# Fitting a minibinder to the regulator of nucleoside diphosphate kinase

A surface that mixes hydrophobic side chains with charged ones poses a chemical problem: a binder must cover the former while leaving the latter a partner or access to water. Here that surface belongs to the regulator of nucleoside diphosphate kinase from Pseudomonadota, and the binder has 94 residues. Every structure and binding outcome below is computed rather than measured.

Target: MNTLFPAASARLPATPDRATGSSCDTPALLIDFDTYDHLQALAHRCEHLPEVTAGLLQELDRAQLVAPDALPDDAVRVGSRVTYQDDASGAIRTVHLVWPQQADVSAMRISVLTPIGAALIGLRAGQRIRWRLGNDDRRLVVLGVAPD

Starting binder: MKTLFEKMKELGEKIGLEVVKEDGGIRIKKKEKLTGKEQKEKLDELYEKFGDDMDFILLYEHFYVIIEAAEYYEKKEDLDPEKVYDKVYKELLQ

In silico complex, binder last:
Amino acid sequence: MNTLFPAASARLPATPDRATGSSCDTPALLIDFDTYDHLQALAHRCEHLPEVTAGLLQELDRAQLVAPDALPDDAVRVGSRVTYQDDASGAIRTVHLVWPQQADVSAMRISVLTPIGAALIGLRAGQRIRWRLGNDDRRLVVLGVAPD
Amino acid sequence: MKTLFEKMKELGEKIGLEVVKEDGGIRIKKKEKLTGKEQKEKLDELYEKFGDDMDFILLYEHFYVIIEAAEYYEKKEDLDPEKVYDKVYKELLQ
């Protein structure tokens, strides 16, 4: 047995501490109308990834939609360079959030059609969110957002 | 010190996939006959060992998405398992 199983010991009961669908782990998301339409179309086109697309569609359903020119500079959008910190390990990473066709994980270009990518879209700097990583639940906090 | 691409190759091999760099792009080929369930189980075992390494976390998620897409295409379109990763690569990771 591998004693380094973080899901069992280090990630101890991340069962929901959150109130019924309203907690600091479900922040208000801001997404512009054009990005919303593109993400909706993407999710419906990618039926081959039912778990990821279902999660993305749930986030889109609760997002606040704004005009493209009203989206704050520190809001995560496709194309953003996002610096975030994993709450469990404290590790910090900067990733470039991209459309799936542009993905290259070896170059830190992360598709919006991944659990982490879907979790990041629409967040602003300082916001925290929970995302599912395989069979584990993790949390991150957005530390900074920059354009491409 | 290993590059992220080298780590990607090593993780791929542990789950029966060969990661190859060709024509400036990345291709994935099925190396072993593992089911998607078996591949996910191996990934979960590795997650327990490396789940605090951020490079691993990104690669874990990347392969999880690839495996899910491959399972879908194998089942819904009855594709040859060796061809399914070419389709996933062209549709999801290019």

Each step mutates the running best, initially the starting binder. Mutations always refer to the binder, and target residues are identified as such.

## Helix 3 and the target's strands

Step 1 combines p.Met54Glu and p.Leu58Gly in helix 3. Met54 lies against target Tyr84, Asp86, Ala91 and Arg93, and Leu58 against target Met108 and Ile110. The pair yields a binder predicted to grip far less firmly than the running best. No reliable placement emerges. Glutamate probably clashes in charge with target Asp86, while glycine removes hydrophobic cover and may loosen the helix.

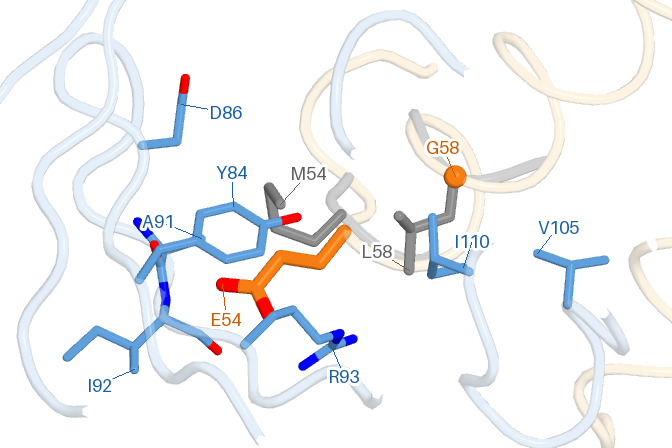
Mutations p.Met54Glu and p.Leu58Gly, overlaid on the earlier pose near target Tyr84, Asp86 and Ile110, with old side chains gray, new ones orange and target residues blue. Here and below, any dashes link polar atoms that lie close in one sampled model; only those that persist from model to model count as bonds in the text.

Step 2 pairs p.Ile26Val in strand 2 with p.Glu61Gln in helix 3. Ile26 grazes target Asp104 and Ser106. Glu61 contacts target Thr114, Pro115, Ile116 and Leu133, and hydrogen-bonds to target Trp131 and the Ile116 backbone. If both are introduced, predicted binding improves, and this variant becomes the running best. The pose shifts, with Val26 still peripheral. Gln61 keeps the backbone bond but leaves target Trp131 and Leu133. A neutral amide may be cheaper to bury than a carboxylate, although the mutations are not tested separately.

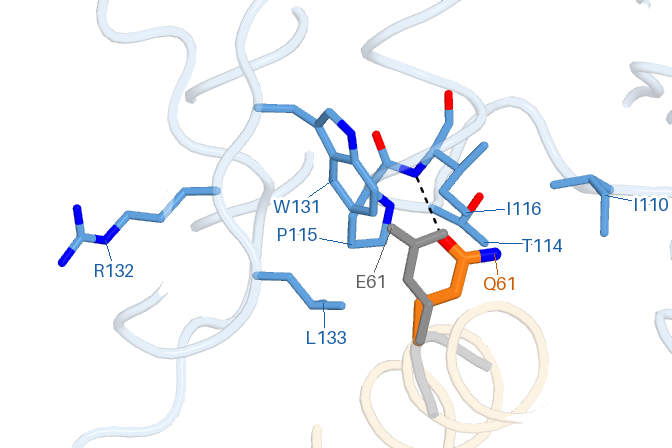
Mutation p.Glu61Gln beside target Thr114, Pro115, Ile116 and Trp131.

Step 3 makes p.Met54Arg and p.Tyr72Leu. Met54 covers the target's patch around Tyr84, while Tyr72, further along helix 3, contacts target Glu47 and His48 and hydrogen-bonds to the former. When these are modeled, the complex is greatly destabilized. The binder finds no convincing pose. With target Asp86 and Arg93 both nearby, either charge at position 54 may meet repulsion, though losing the tyrosine could also contribute.

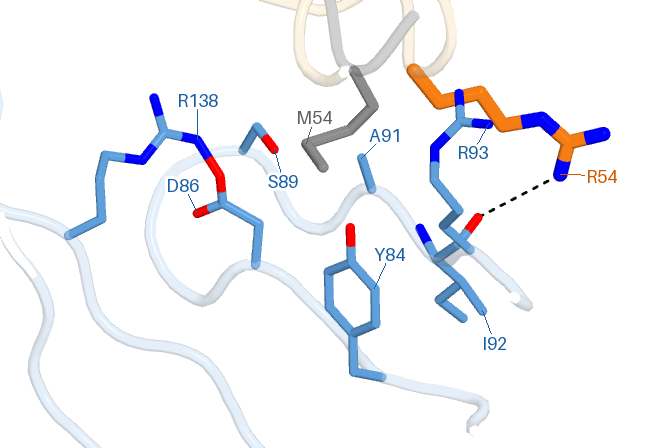
Mutation p.Met54Arg among target Tyr84, Asp86 and Arg93.

## The histidine loop and the flanks

Step 4 introduces p.Glu68Asp and p.Tyr72His. Glu68 only brushes target His48 and Leu49, and Tyr72 leans on target Glu47 and His48. Carrying both, the binder is expected to bind worse than the running best. Asp68 sits near target Glu51, suggesting repulsion, and His72 retains target His48 but loses the hydrogen bond. Elsewhere, binder Ile57 and Tyr60 leave target Leu133, and new contacts with target Asn135 and Asp136 apparently fail to compensate.

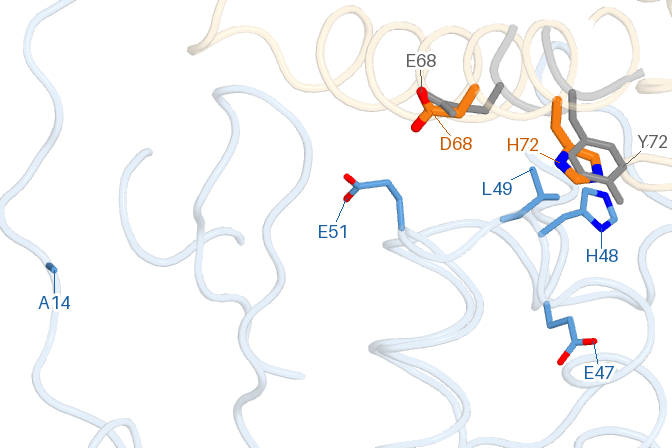
Mutations p.Tyr72His and p.Glu68Asp near target Glu47, His48 and Glu51.

Step 5 applies p.Lys40Arg and p.Glu48Gln to helix 2, where neither original residue consistently meets the target. This yields a binder predicted to grip about as firmly as the running best, which is retained. The replacements also stay clear of the target, probably explaining the indifference, although binder Val65 loses contact with target Thr114.

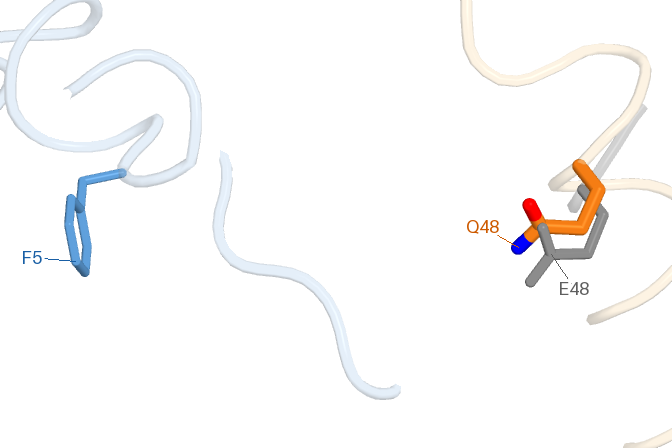
Mutation p.Glu48Gln, shown with target Phe5.

Step 6 joins p.Tyr64Met and p.Glu68Leu in helix 3. Tyr64 has no persistent partner, and Glu68 skims target His48 and Leu49. If these are introduced, modeled binding improves, and the variant becomes the running best. Met64 remains unengaged, Leu68 rests against target Glu51, and Gln61 reaches target Trp131 and Leu133. Removing a negative charge beside the target's glutamate is a plausible cause, but Met64 may share the credit.

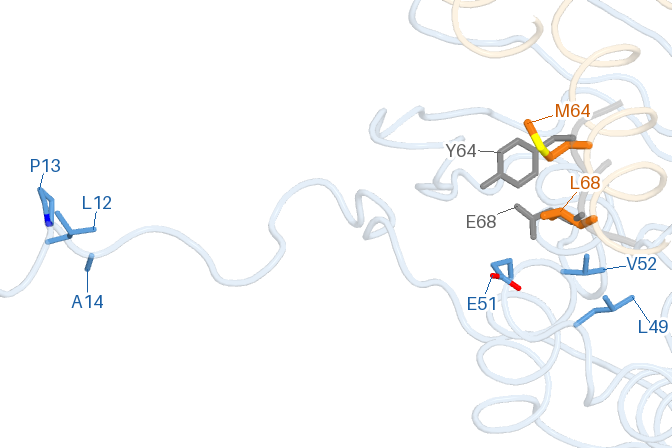
Mutations p.Glu68Leu and p.Tyr64Met near target Leu49, Glu51 and Val52.

## Helix 1 and the valine loop

Step 7 combines p.Leu4Arg and p.Tyr72Leu. Leu4, in helix 1, touches target Val105, Ser106 and Met108, while Tyr72 now lies on target His48 and Leu49. When the pair is modeled, the complex is severely destabilized. No dependable pose remains. Arginine may suit this largely hydrophobic spot poorly, and an aromatic contact disappears at the same time.

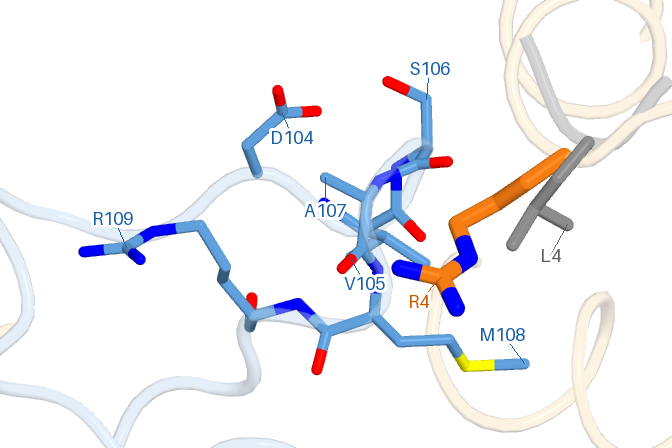
Mutation p.Leu4Arg, overlaid on the earlier pose beside target Val105, Ser106 and Met108.

Step 8 makes p.Leu4Asn and p.Leu68Met, replacing the leucines against the target's Val105 loop and Glu51, respectively. Carrying these, the binder is predicted to bind much like the running best, which stays. Asn4 touches only target Ser106, Met68 grazes target Leu49 and Glu51, and Gln61 slips from target Trp131 and Leu133. Those lost contacts therefore seem dispensable, and methionine keeps position 68 uncharged.

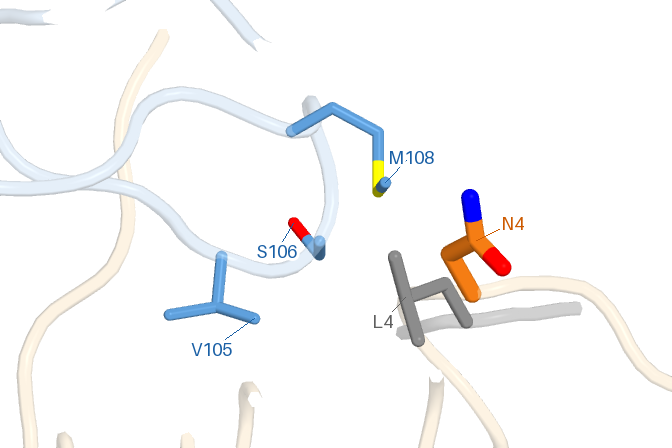
Mutation p.Leu4Asn beside target Val105, Ser106 and Met108.

Step 9 pairs p.Leu4Phe with p.Asp55Trp. Leu4 sits on the target's Val105 loop, and Asp55, in helix 3, forms a salt bridge with target Arg93. The mutations yield a binder expected to grip far less firmly. Phe4 reaches only target Ser106, while Trp55 contacts target Val105 and hydrogen-bonds to its backbone. Binder Met54 also leaves target Tyr84. Since Asn4 tolerates similar contact losses, the missing salt bridge or the added bulk is the likelier cause.

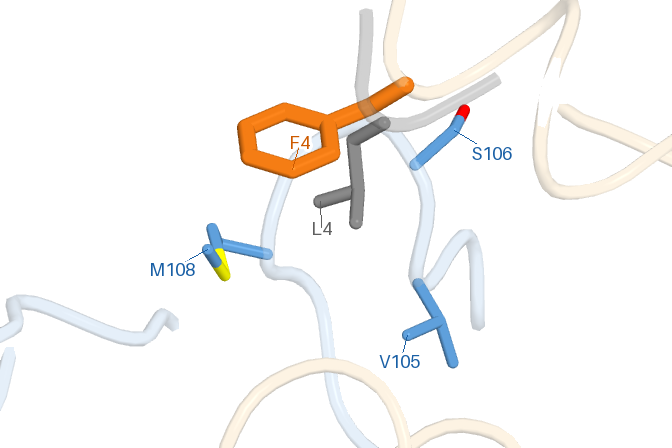
Mutation p.Leu4Phe near target Val105, Ser106 and Met108.

## The leucine patch and the surrounding rim

Step 10 introduces p.Tyr47Met and p.Ile57Tyr. Tyr47, in helix 2, contacts target Leu133 and Asp136 and hydrogen-bonds to the aspartate. Ile57, in helix 3, also touches target Leu133. If both change, predicted binding weakens. The pose shifts, Met47 disengages, and Tyr57 meets target Trp131 instead. Binder Tyr60 and Gln61 also leave target Leu133, so uncovering that leucine and losing the hydrogen bond probably both matter.

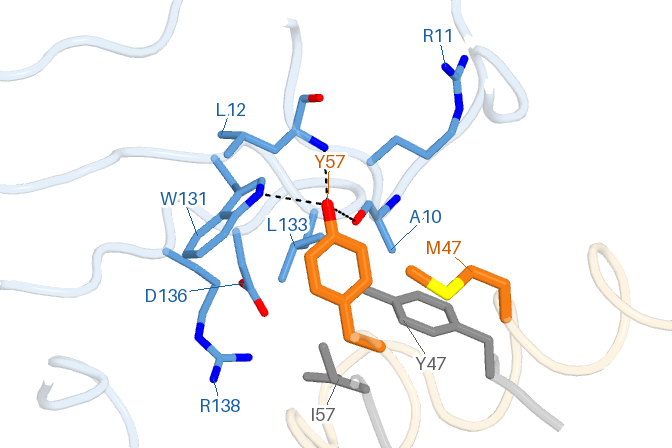
Mutations p.Ile57Tyr and p.Tyr47Met near target Trp131, Leu133 and Asp136.

Step 11 applies p.His62Arg and p.Tyr72Val to helix 3. His62 touches target Val105, and Tyr72 covers target His48 and Leu49. When these are modeled, the complex is strongly destabilized. Its arrangement becomes uncertain. Arginine may bring charge against the target's valine, while Val72 is short and favors helices poorly.

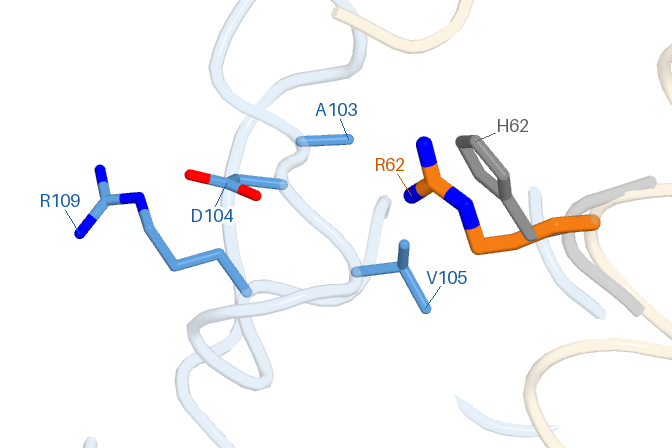
Mutation p.His62Arg beside target Asp104, Val105 and Arg109.

Step 12 combines p.Phe5Met and p.Tyr47His. Binder Phe5, in helix 1, contacts target Ser106, and Tyr47 spans target Leu133 and Asp136. Carrying both mutations, the binder is predicted to bind far worse than the running best. Both replacements keep those partners, but the hydrogen bond to target Asp136 disappears, as it does with Met47, and binder Val26 leaves target Asp104. The tyrosine hydroxyl may matter, yet these contacts hardly explain so large a drop.

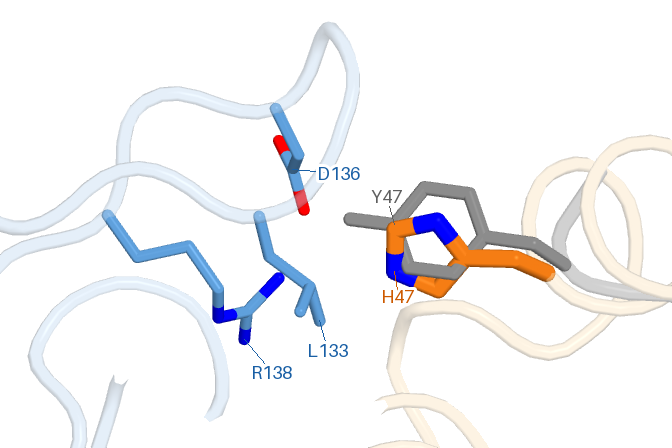
Mutation p.Tyr47His beside target Leu133, Asp136 and Arg138.

Step 13 makes p.Leu59Gln and p.Gln94Leu. Leu59, in helix 3, touches target Val105, whereas the terminal Gln94 has no regular partner. This yields a binder with a weaker predicted grip. Gln59 still meets target Val105, but binder Leu4 no longer does, and Leu94 merely brushes target Arg45 and Gln101. A polar amide is probably poorer cover for the valine.

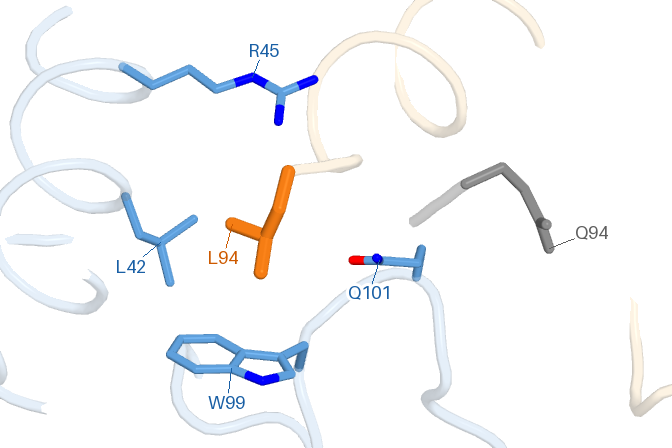
Mutation p.Gln94Leu near target Arg45 and Gln101, with the old binder overlaid on the new pose.

Step 14 pairs p.Tyr72Leu with p.Gln94Ser, changing the ring on target His48 and Leu49 and the unengaged terminus. If these are introduced, binding is expected to weaken. Leu72 keeps both partners and Ser94 grazes target Gln101, but binder Tyr73 loses its hydrogen bond to target His48. Tyr72 may help position that neighbor. The steeper falls in steps 3 and 7 suggest that their arginines add a penalty.

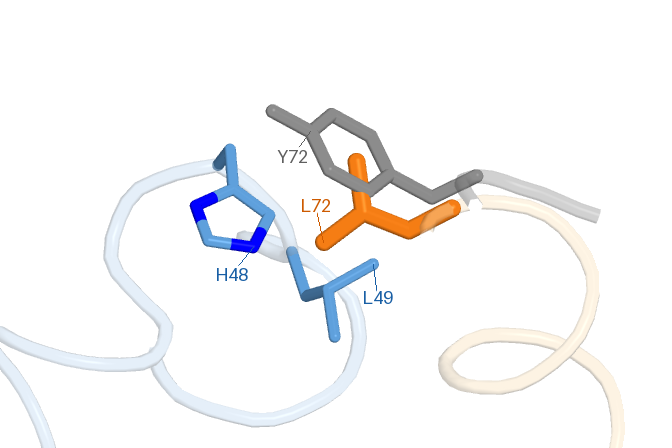
Mutation p.Tyr72Leu against target His48 and Leu49.

Step 15 introduces p.Leu4Met and p.Leu93Phe. Leu4 contacts target Val105, Ser106 and Met108, and Leu93, in helix 4, skims target Pro100 and Gln101. When the pair is modeled, the complex is essentially unaffected, so the running best stands. Met4 preserves its partners and Phe93 engages its own more fully, while Gln61 leaves target Trp131 and Leu133. Extra contact at this edge apparently adds little.

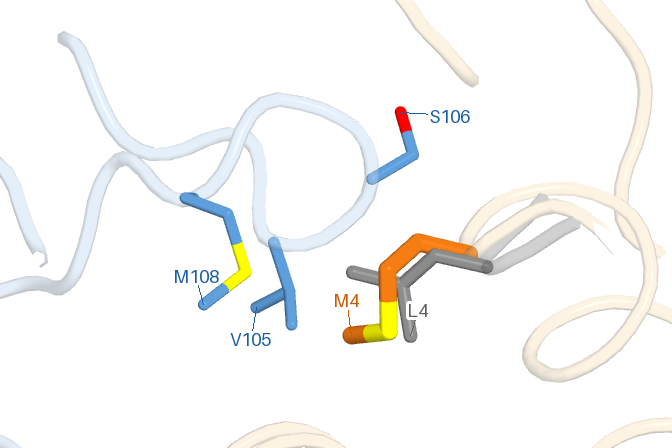
Mutation p.Leu4Met beside target Val105, Ser106 and Met108, with the old binder overlaid on the new pose.

## What the target asks of a binder

The best design comes from step 6 and carries p.Ile26Val, p.Glu61Gln, p.Tyr64Met and p.Glu68Leu. It has a confidently modeled interface and is predicted to bind far better than the starting binder.

Final binder: MKTLFEKMKELGEKIGLEVVKEDGGVRIKKKEKLTGKEQKEKLDELYEKFGDDMDFILLYQHFMVIILAAEYYEKKEDLDPEKVYDKVYKELLQ

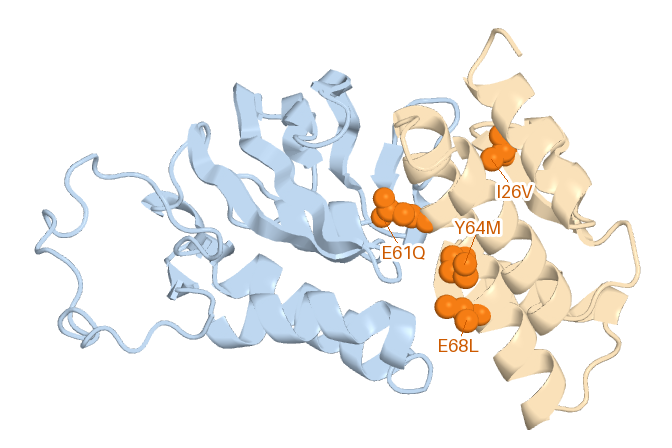
The final complex, with the target pale blue, the binder pale orange and side chains that differ from the start as orange spheres.

Because the mutations come in pairs, individual preferences remain inferences. The predictions favor a largely uncharged face on binder helix 3: Met54 over the target's strands, Leu58 against target Met108 and Ile110, Ile57 on target Leu133, and Leu59 and His62 at target Val105. They favor a neutral amide at position 61, bonded to the target's Ile116 backbone, and leucine or methionine at position 68, near target Glu51.

Around this core, they favor keeping binder Asp55 paired with target Arg93, Tyr47 bonded to target Asp136, and Tyr72 and Tyr73 at target His48. Binder positions 40, 48 and 93 appear tolerant, and position 4 accepts leucine, methionine or asparagine. The changes to avoid, judging by the modeled pairs, are charge at position 54, arginine at 4 or 62, an acid at 68, glycine at 58, tryptophan at 55, and the loss of Tyr47 or Tyr72.